A binder for this site on a bacterial antibiotic biosynthesis monooxygenase faces a mixed surface, where acidic and basic side chains lie among nonpolar groups and exposed backbone. The binder here is a helical miniprotein of 70 residues. All structures and binding effects described are computed predictions, and none has been measured.

Target sequence: MILRSWHGVVPSRLGDAFDLYFRKVVIDEIEDLPGNLGVFFRLETQGEFTHIFLITYWDCWASIRRFAGANAHMAVTYPDDLKYELISDPIVLHQECLTIQPWYGES

Starting binder: MTIEEFDRRFSELKAQTKAAMRAADDERLEEKKAQGRALYEQQKRERPDELAAYLAENPKQGSFLSLIQR

In silico complex, binder last:
């Protein structure tokens, strides 16, 4: 199992709108992709900025490459991200895991 | 083409792209992505304003456009 970790930031005034957009459009598409094993998604408001943490879980590197393309260690961008003034970390972290973790849903 | 015909064909390519991903058929995946890019570029040349409005109204199709471009 491979974890893919991404971080981004939006202005807090756009945080609620970004949450709805990202869940409906981005997360929904990722969860539908073959080889995706799950998604952890959290927004955390820290003053004027709202931080976004996304961890996606994958069965293998080939599945990640089908999602992310040739530059798999770079963040995937979406056209509508600009509407929310998103500042994306351009690099994502991958961690190979030999132990299957219990699912922890955002509640 | 009409936006209704574009929507039908673009949505069909989206389904075929996902099927190629499920089959781990990387050659067919790249073929379907290329067909999707060609269809998009054709519509952009023929009816750019209508296509822009369509993508603004259908963010999930914008996500598919992002997928086929990477």
């Amino acid at each position: 199992m491979i974890l893919r970790s991404w971080h981004g930031v939006v202005p807090s005034r756009l945080g609620d709108a970004f949450d709805l957009y990202f869940r409906k459009v981005v997360i929904d598409e990722i969860e539908d992709l073959p080889g995706n094993l799950g998604v952890f998604f959290r927004l955390e408001t820290q003053g004027e900025f709202t931080h976004i943490f996304l961890i996606t879980y994958w069965d293998c590197w080939a599945s990640i490459r089908r999602f992310a393309g040739a530059n798999a260690h770079m963040a995937v961008t979406y056209p509508d991200d600009l509407k929310y003034e998103l500042i994306s970390d351009p690099i994502v972290l991958h961690q190979e895991c030999l132990t299957i973790q219990p699912w922890y849903g955002e509640s | 083409m009409t936006i209704e015909e574009f929507d039908r064909r673009f949505s069909e390519l989206k389904a075929q792209t996902k099927a190629a991903m499920r089959a781990a058929d990387d050659e067919r995946l790249e073929e379907k992505k290329a067909q999707g890019r060609a269809l998009y570029e054709q519509q952009k040349r023929e009816r750019p304003d209508e296509l822009a409005a369509y993508l603004a109204e259908n963010p999930k199709q914008g996500s598919f456009l992002s997928l086929i471009q990477r």

Edits always belong to the binder. Each mutant is built on, and compared with, the reference: the best design so far, initially the starting binder.

Problem: Binder R70, in the terminal loop, hydrogen-bonds to the backbone of target F67 and rests against F67, A68 and V76. What does R70V do?

Solution: The predicted effect is strongly negative, and the binder has no reliable placement. Valine probably lacks the necessary reach, and its side chain cannot donate a hydrogen bond.

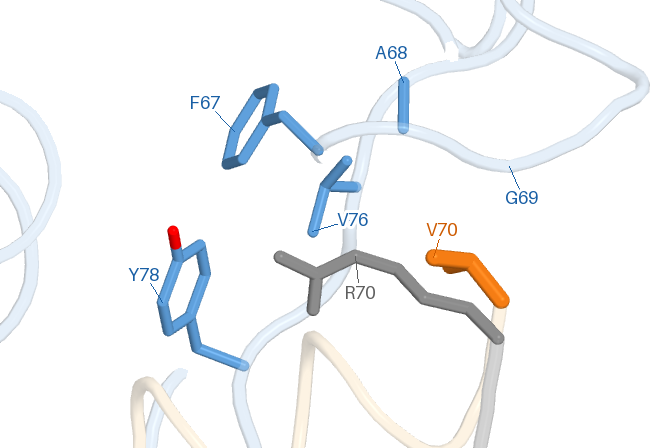
R70V is shown with the old side chain gray, the new one orange, and target F67, A68, G69, V76 and Y78 blue. In every panel, a dashed line is a polar contact in that particular model; the text goes by what most predictions agree on, which may be fewer bonds.

Problem: Binder G36, in helix 2, makes no lasting target contact. Does G36A matter?

Solution: The predicted effect is neutral. Alanine also stays clear of the target, and the reference stands.

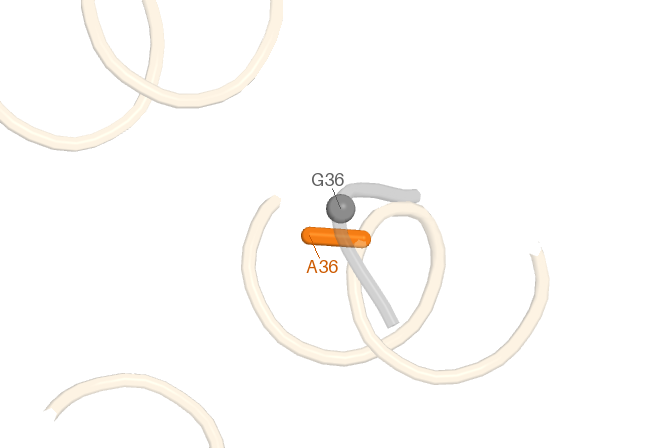
G36A is shown with no target residue nearby.

Problem: Binder L29, in helix 2, leans on target R66. How does L29R fare?

Solution: A large negative effect is predicted, with no dependable binding geometry. The likely cause is a positive charge replacing a nonpolar contact beside the target's arginine.

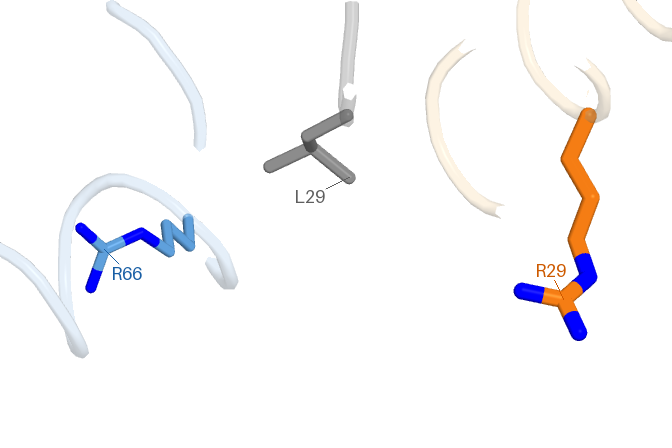
L29R is overlaid on the reference pose beside target R66.

Problem: Binder R22, in helix 1, forms a salt bridge with target D32 and touches P34. What follows from R22G?

Solution: The predicted effect is strongly positive, and this mutant becomes the reference. Glycine only grazes target P34, but binder K18, K60 and L67 gain contacts with target L33, E29 and F67, respectively. Removing bulk may let the binder settle more closely, outweighing the lost salt bridge.

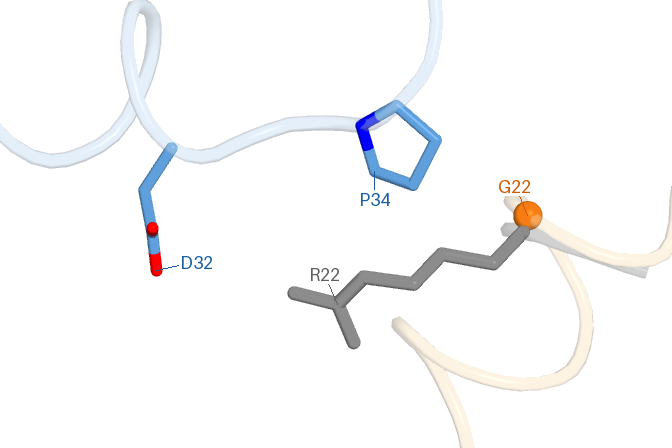
R22G is shown with target D32 and P34.

Problem: Binder S63, in helix 4, hydrogen-bonds to the backbone of target V25 and contacts E29 and Y78. What happens with S63A?

Solution: The effect is predicted to be negative. Alanine keeps only target Y78, and binder K18 and K60 lose their packing against target L33 and E29. A methyl group seems too small to compensate for the hydrogen bond.

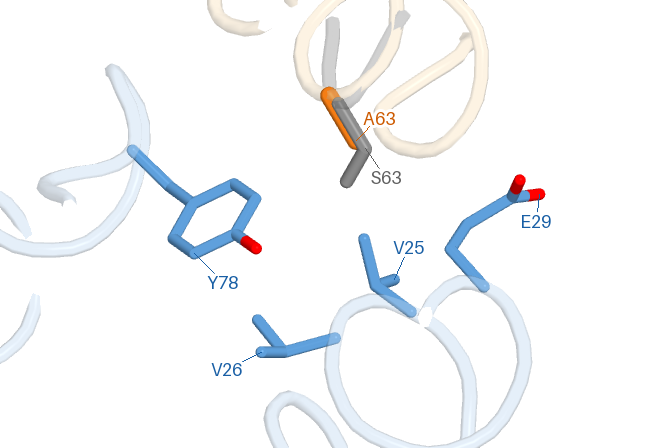
S63A is shown with target V25, V26, E29 and Y78.

Problem: Binder D26, in helix 2, pairs with target R66, while binder K60, in helix 4, pairs with target D28 and touches K24 and E29. What does D26R/K60Y do?

Solution: The prediction is strongly negative, and no convincing complex forms. Losing both salt bridges and putting arginine near target R66 could explain it, though the edits cannot be judged separately.

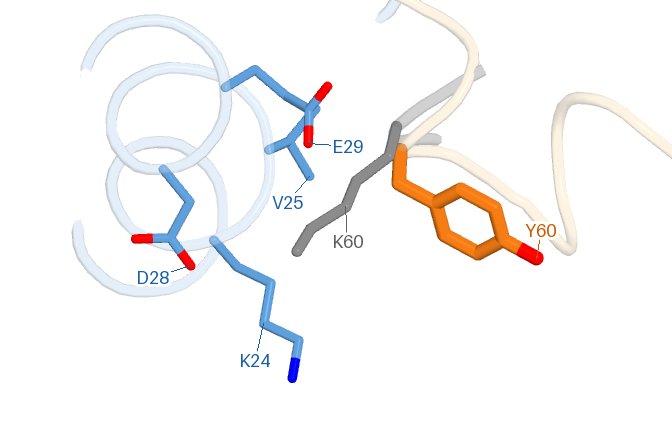
K60Y is overlaid on the reference pose with target K24, V25, D28 and E29.

Problem: Binder K18, in helix 1, forms salt bridges with target E29 and D32 and lies against L33. How does K18I compare?

Solution: Its predicted effect is negative. Isoleucine touches target P34 instead, and binder S63 loses its hydrogen bond to target V25. The acidic patch apparently prefers a positive partner.

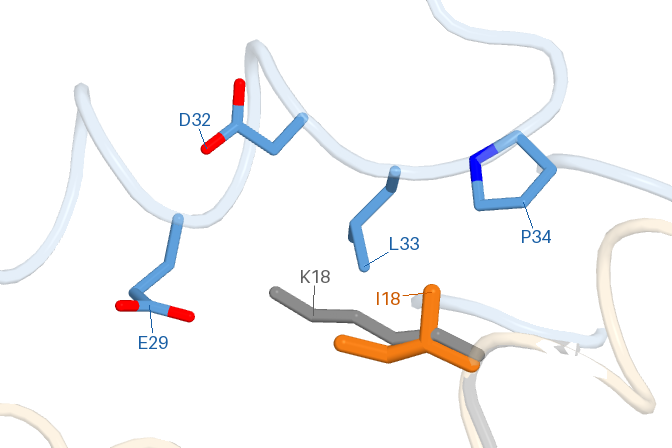
K18I is shown with target E29, D32, L33 and P34.

Problem: Binder S63 bonds to the backbone of target V25 and touches E29 and Y78. What comes of S63E?

Solution: The predicted effect is large and negative. Glutamate still touches target E29 and Y78, but the hydrogen bond disappears, as does the contact of binder K18 with target L33. Repulsion from the nearby carboxylate of target E29 probably adds to the cost.

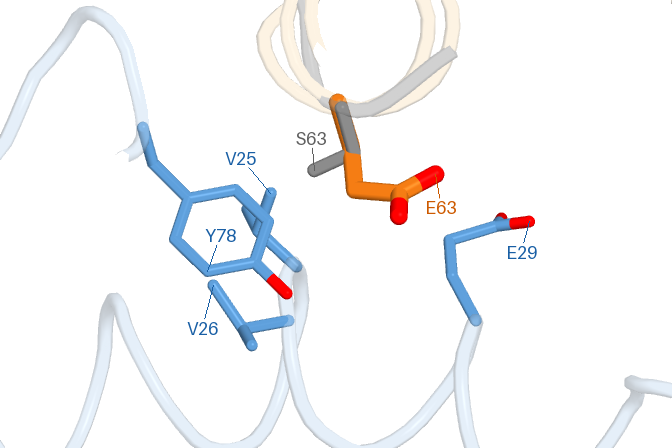
S63E is shown with target V25, V26, E29 and Y78.

Problem: Neither binder T17, in helix 1, nor L51, in helix 3, consistently touches the target. What does T17V/L51V change?

Solution: A positive effect is predicted, and both edits enter the reference. Neither valine makes a lasting target contact. Binder L67 shifts from target F67 to L33, and binder K18 loses its salt bridge with target E29. These contacts do not explain the gain, and neither edit can be credited alone.

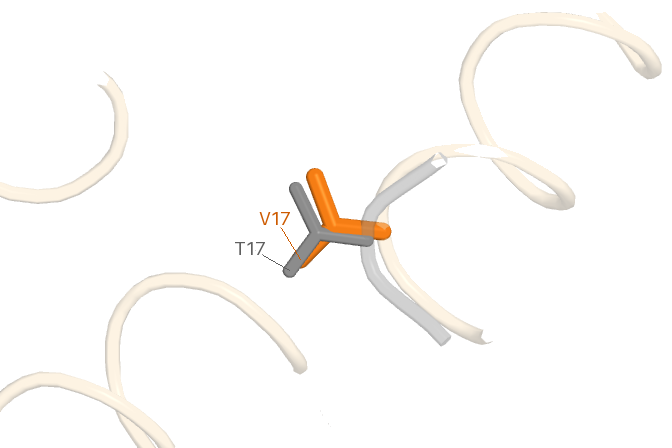
T17V is shown with no target residue close enough to draw.

Problem: Binder E31, in helix 2, has no regular partner on the target. What about E31A?

Solution: Predicted binding is essentially unchanged. Alanine finds no partner either, and the edit is not kept.

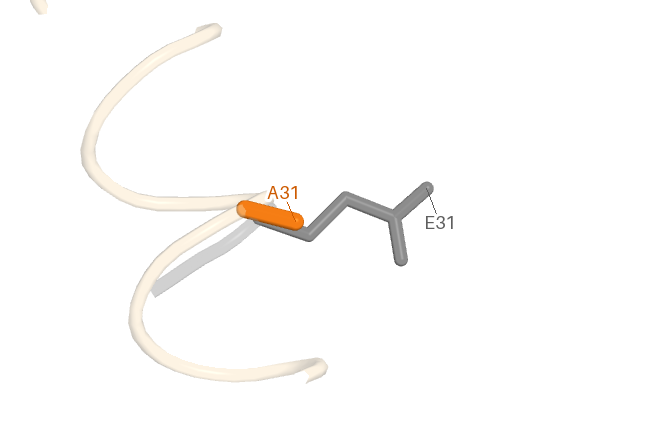
E31A is shown with no target residue in range.

Problem: Binder M21, in helix 1, nestles against target L33, P34 and R66. How does M21E fare?

Solution: The predicted effect is strongly negative, leaving the binder's placement uncertain. Although target R66 offers an opposite charge, a carboxylate is probably costly to bury against leucine and proline.

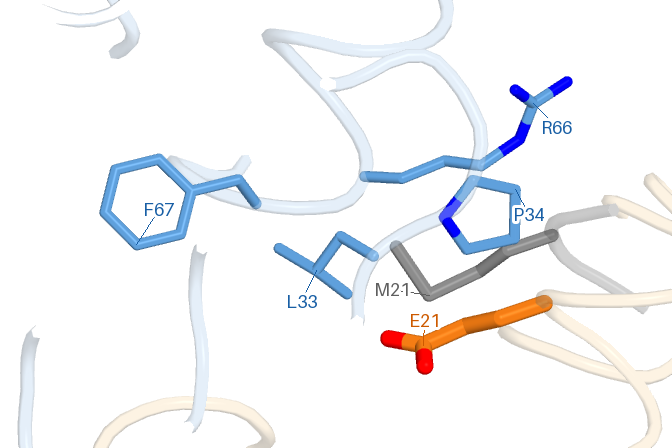
M21E is shown with target L33, P34, R66 and F67.

Problem: Binder K60 pairs with target D28 and touches E29, while binder R70 bonds to the backbone of target F67 and contacts F67, A68 and V76. What does K60R/R70M do?

Solution: A strongly negative effect is predicted. Binder R60 forms salt bridges with target D28 and E29 and bonds to the K24 backbone, whereas binder M70 keeps only target A68 and V76. Losing target F67 may outweigh the added polar contacts, but neither edit is isolated.

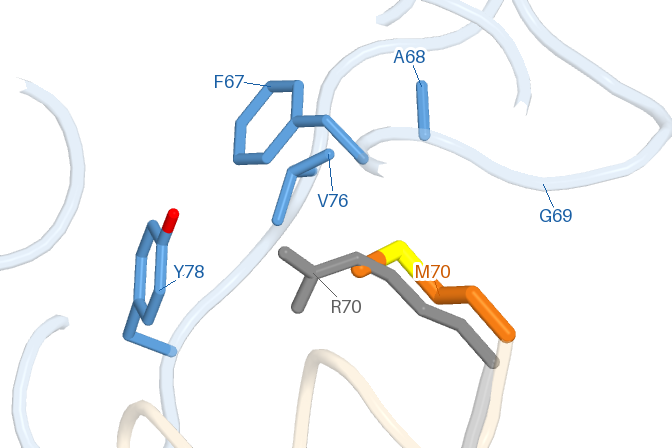
R70M is shown with target F67, A68, G69, V76 and Y78.

Problem: What if R70L alone replaces the arginine that meets target F67, A68 and V76?

Solution: The predicted effect is negative. Leucine retains target A68 and V76 but neither touches F67 nor bonds to its backbone. As with valine, nonpolar bulk seems an incomplete substitute for arginine.

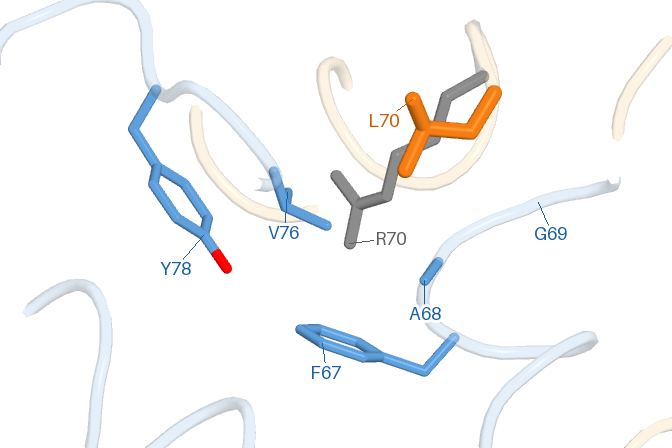
R70L is shown with target F67, A68, G69, V76 and Y78.

Problem: Binder G22 brushes target P34, and binder L29 rests on target R66. What follows from G22E/L29D?

Solution: The predicted effect is negative and large, with no trustworthy bound arrangement. Restored bulk at position 22, lost packing at position 29, or both may be responsible.

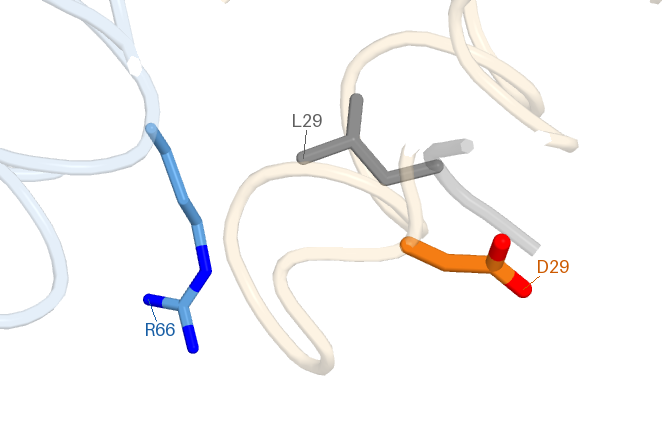
L29D is overlaid on the reference pose beside target R66.

Problem: Binder K60 engages target D28 and E29, and binder R70 engages target F67, A68 and V76. How does K60S/R70H compare?

Solution: It has a strongly negative predicted effect. Serine loses the salt bridge and only skims target E29. Histidine keeps target V76 but trades F67 and A68 for hydrogen bonds to T77. Other contacts shift too: binder K33 bonds to the backbone of target R66, while binder S63 and L67 release target Y78 and L33. The new bonds apparently cannot replace what the two long, basic side chains supply.

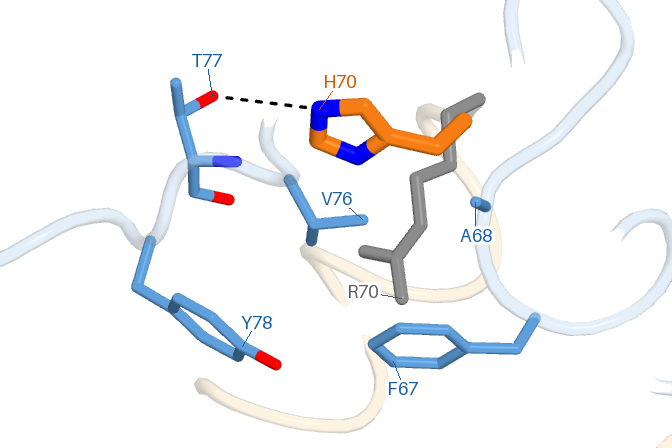
R70H is shown with target F67, A68, V76, T77 and Y78.

Problem: Binder S63 now bonds to the backbone of target V25 and touches Y78. What happens with S63V?

Solution: The predicted effect is positive, making this the reference. Valine fits against target V26, E29 and Y78, and binder K60 adds packing with target V25 and D28. Unlike alanine, valine probably buries enough nonpolar surface to repay the lost hydrogen bond, and it avoids glutamate's charge.

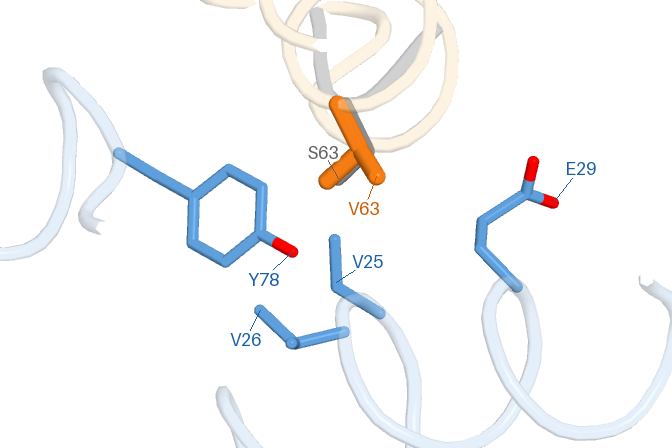
S63V is shown with target V25, V26, E29 and Y78.

Problem: Binder K14, in helix 1, forms a salt bridge with target E29, and binder S66, in helix 4, touches target Y78. What does K14R/S66P do?

Solution: The prediction is negative. Arginine keeps the bridge to target E29, and binder K18 adds another, but proline scarcely reaches target Y78 and P79, and binder K60 loses target V25. Proline may disturb helix 4, although its own share is unknown.

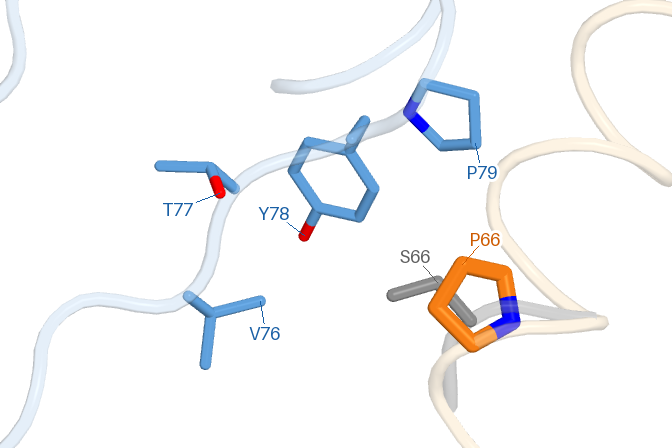
S66P is shown with target V76, T77, Y78 and P79.

Problem: Binder V63 sits against target V26, E29 and Y78. How does V63M fare?

Solution: The predicted effect is about neutral, so valine stays. Methionine keeps those contacts and adds target V25, while binder K18 gains packing with target D32. There seems to be room for a longer nonpolar side chain, but little reward.

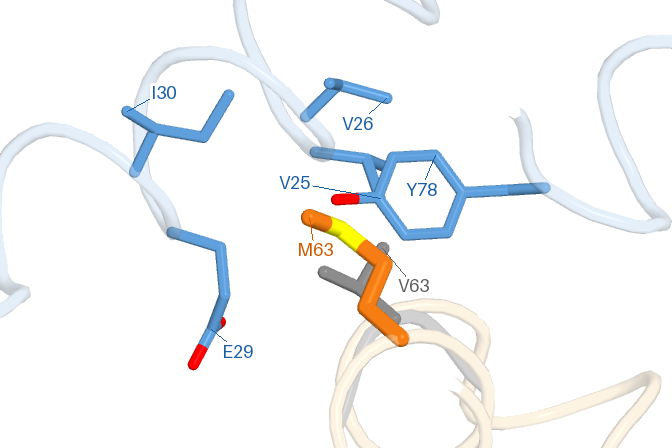
V63M is shown with target V25, V26, E29, I30 and Y78.

Problem: Binder M21 contacts target L33, P34 and R66. What comes of M21Y?

Solution: A large negative effect is predicted. Tyrosine keeps those partners, touches target F67 and bonds to the backbone of target S63 and F67, while binder K18 regains its bridge to target E29. The contacts do not explain the loss, though the rigid ring may fit less easily than flexible methionine.

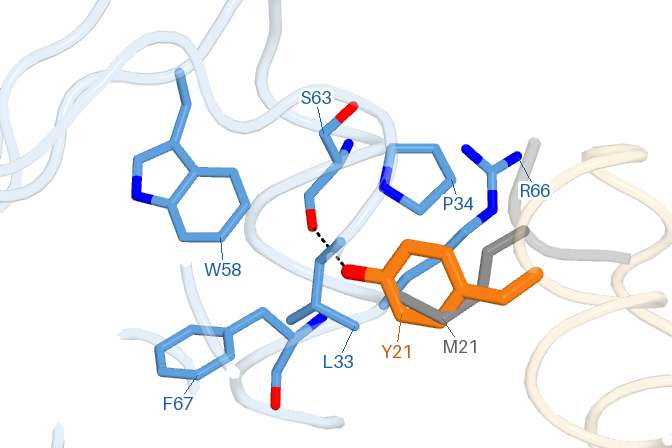
M21Y is shown with target L33, P34, W58, S63, R66 and F67.

The best design overall carries T17V/R22G/L51V/S63V. Its predicted binding is far better than that of the start, and its interface is modelled with confidence.

Final binder: MTIEEFDRRFSELKAQVKAAMGAADDERLEEKKAQGRALYEQQKRERPDEVAAYLAENPKQGVFLSLIQR

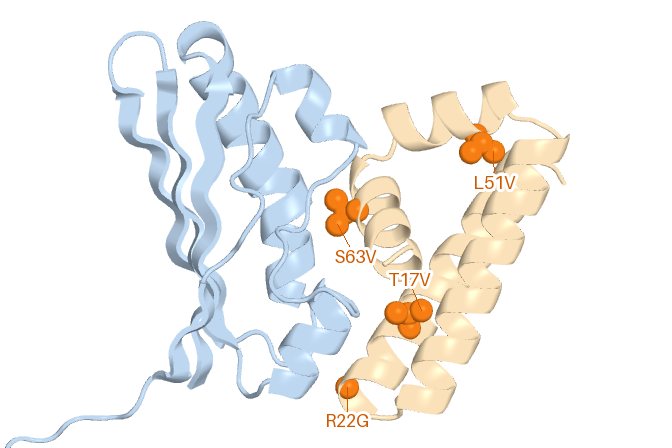
The final complex is shown with the target pale blue, the binder pale orange, and side chains that differ from the start as orange spheres.

The predictions favor a binder that matches this target's charges: binder K14, K18 and K60 face target E29, D32 and D28, respectively, and binder D26 faces target R66. Nonpolar packing comes from binder M21 against target L33, P34 and R66, and from binder L29 against target R66. Binder position 63 does best with valine or methionine against target V26, E29 and Y78, flanked by binder P59 on target V25 and binder S66 on target Y78. At binder position 70, arginine is preferred, probably because it reaches the backbone of target F67. Glycine is favored over arginine at binder position 22, and the valines at 17 and 51 help when introduced together, for unclear reasons.

On the binder, the predictions disfavor glutamate at 21 or 63, tyrosine at 21, arginine at 29, alanine at 63, and nonpolar replacements for K18 or R70. Proline at 66 and changes to D26 or K60 are suspect, though they appear only in paired edits. Extra hydrogen bonds and salt bridges do not by themselves ensure better predicted binding.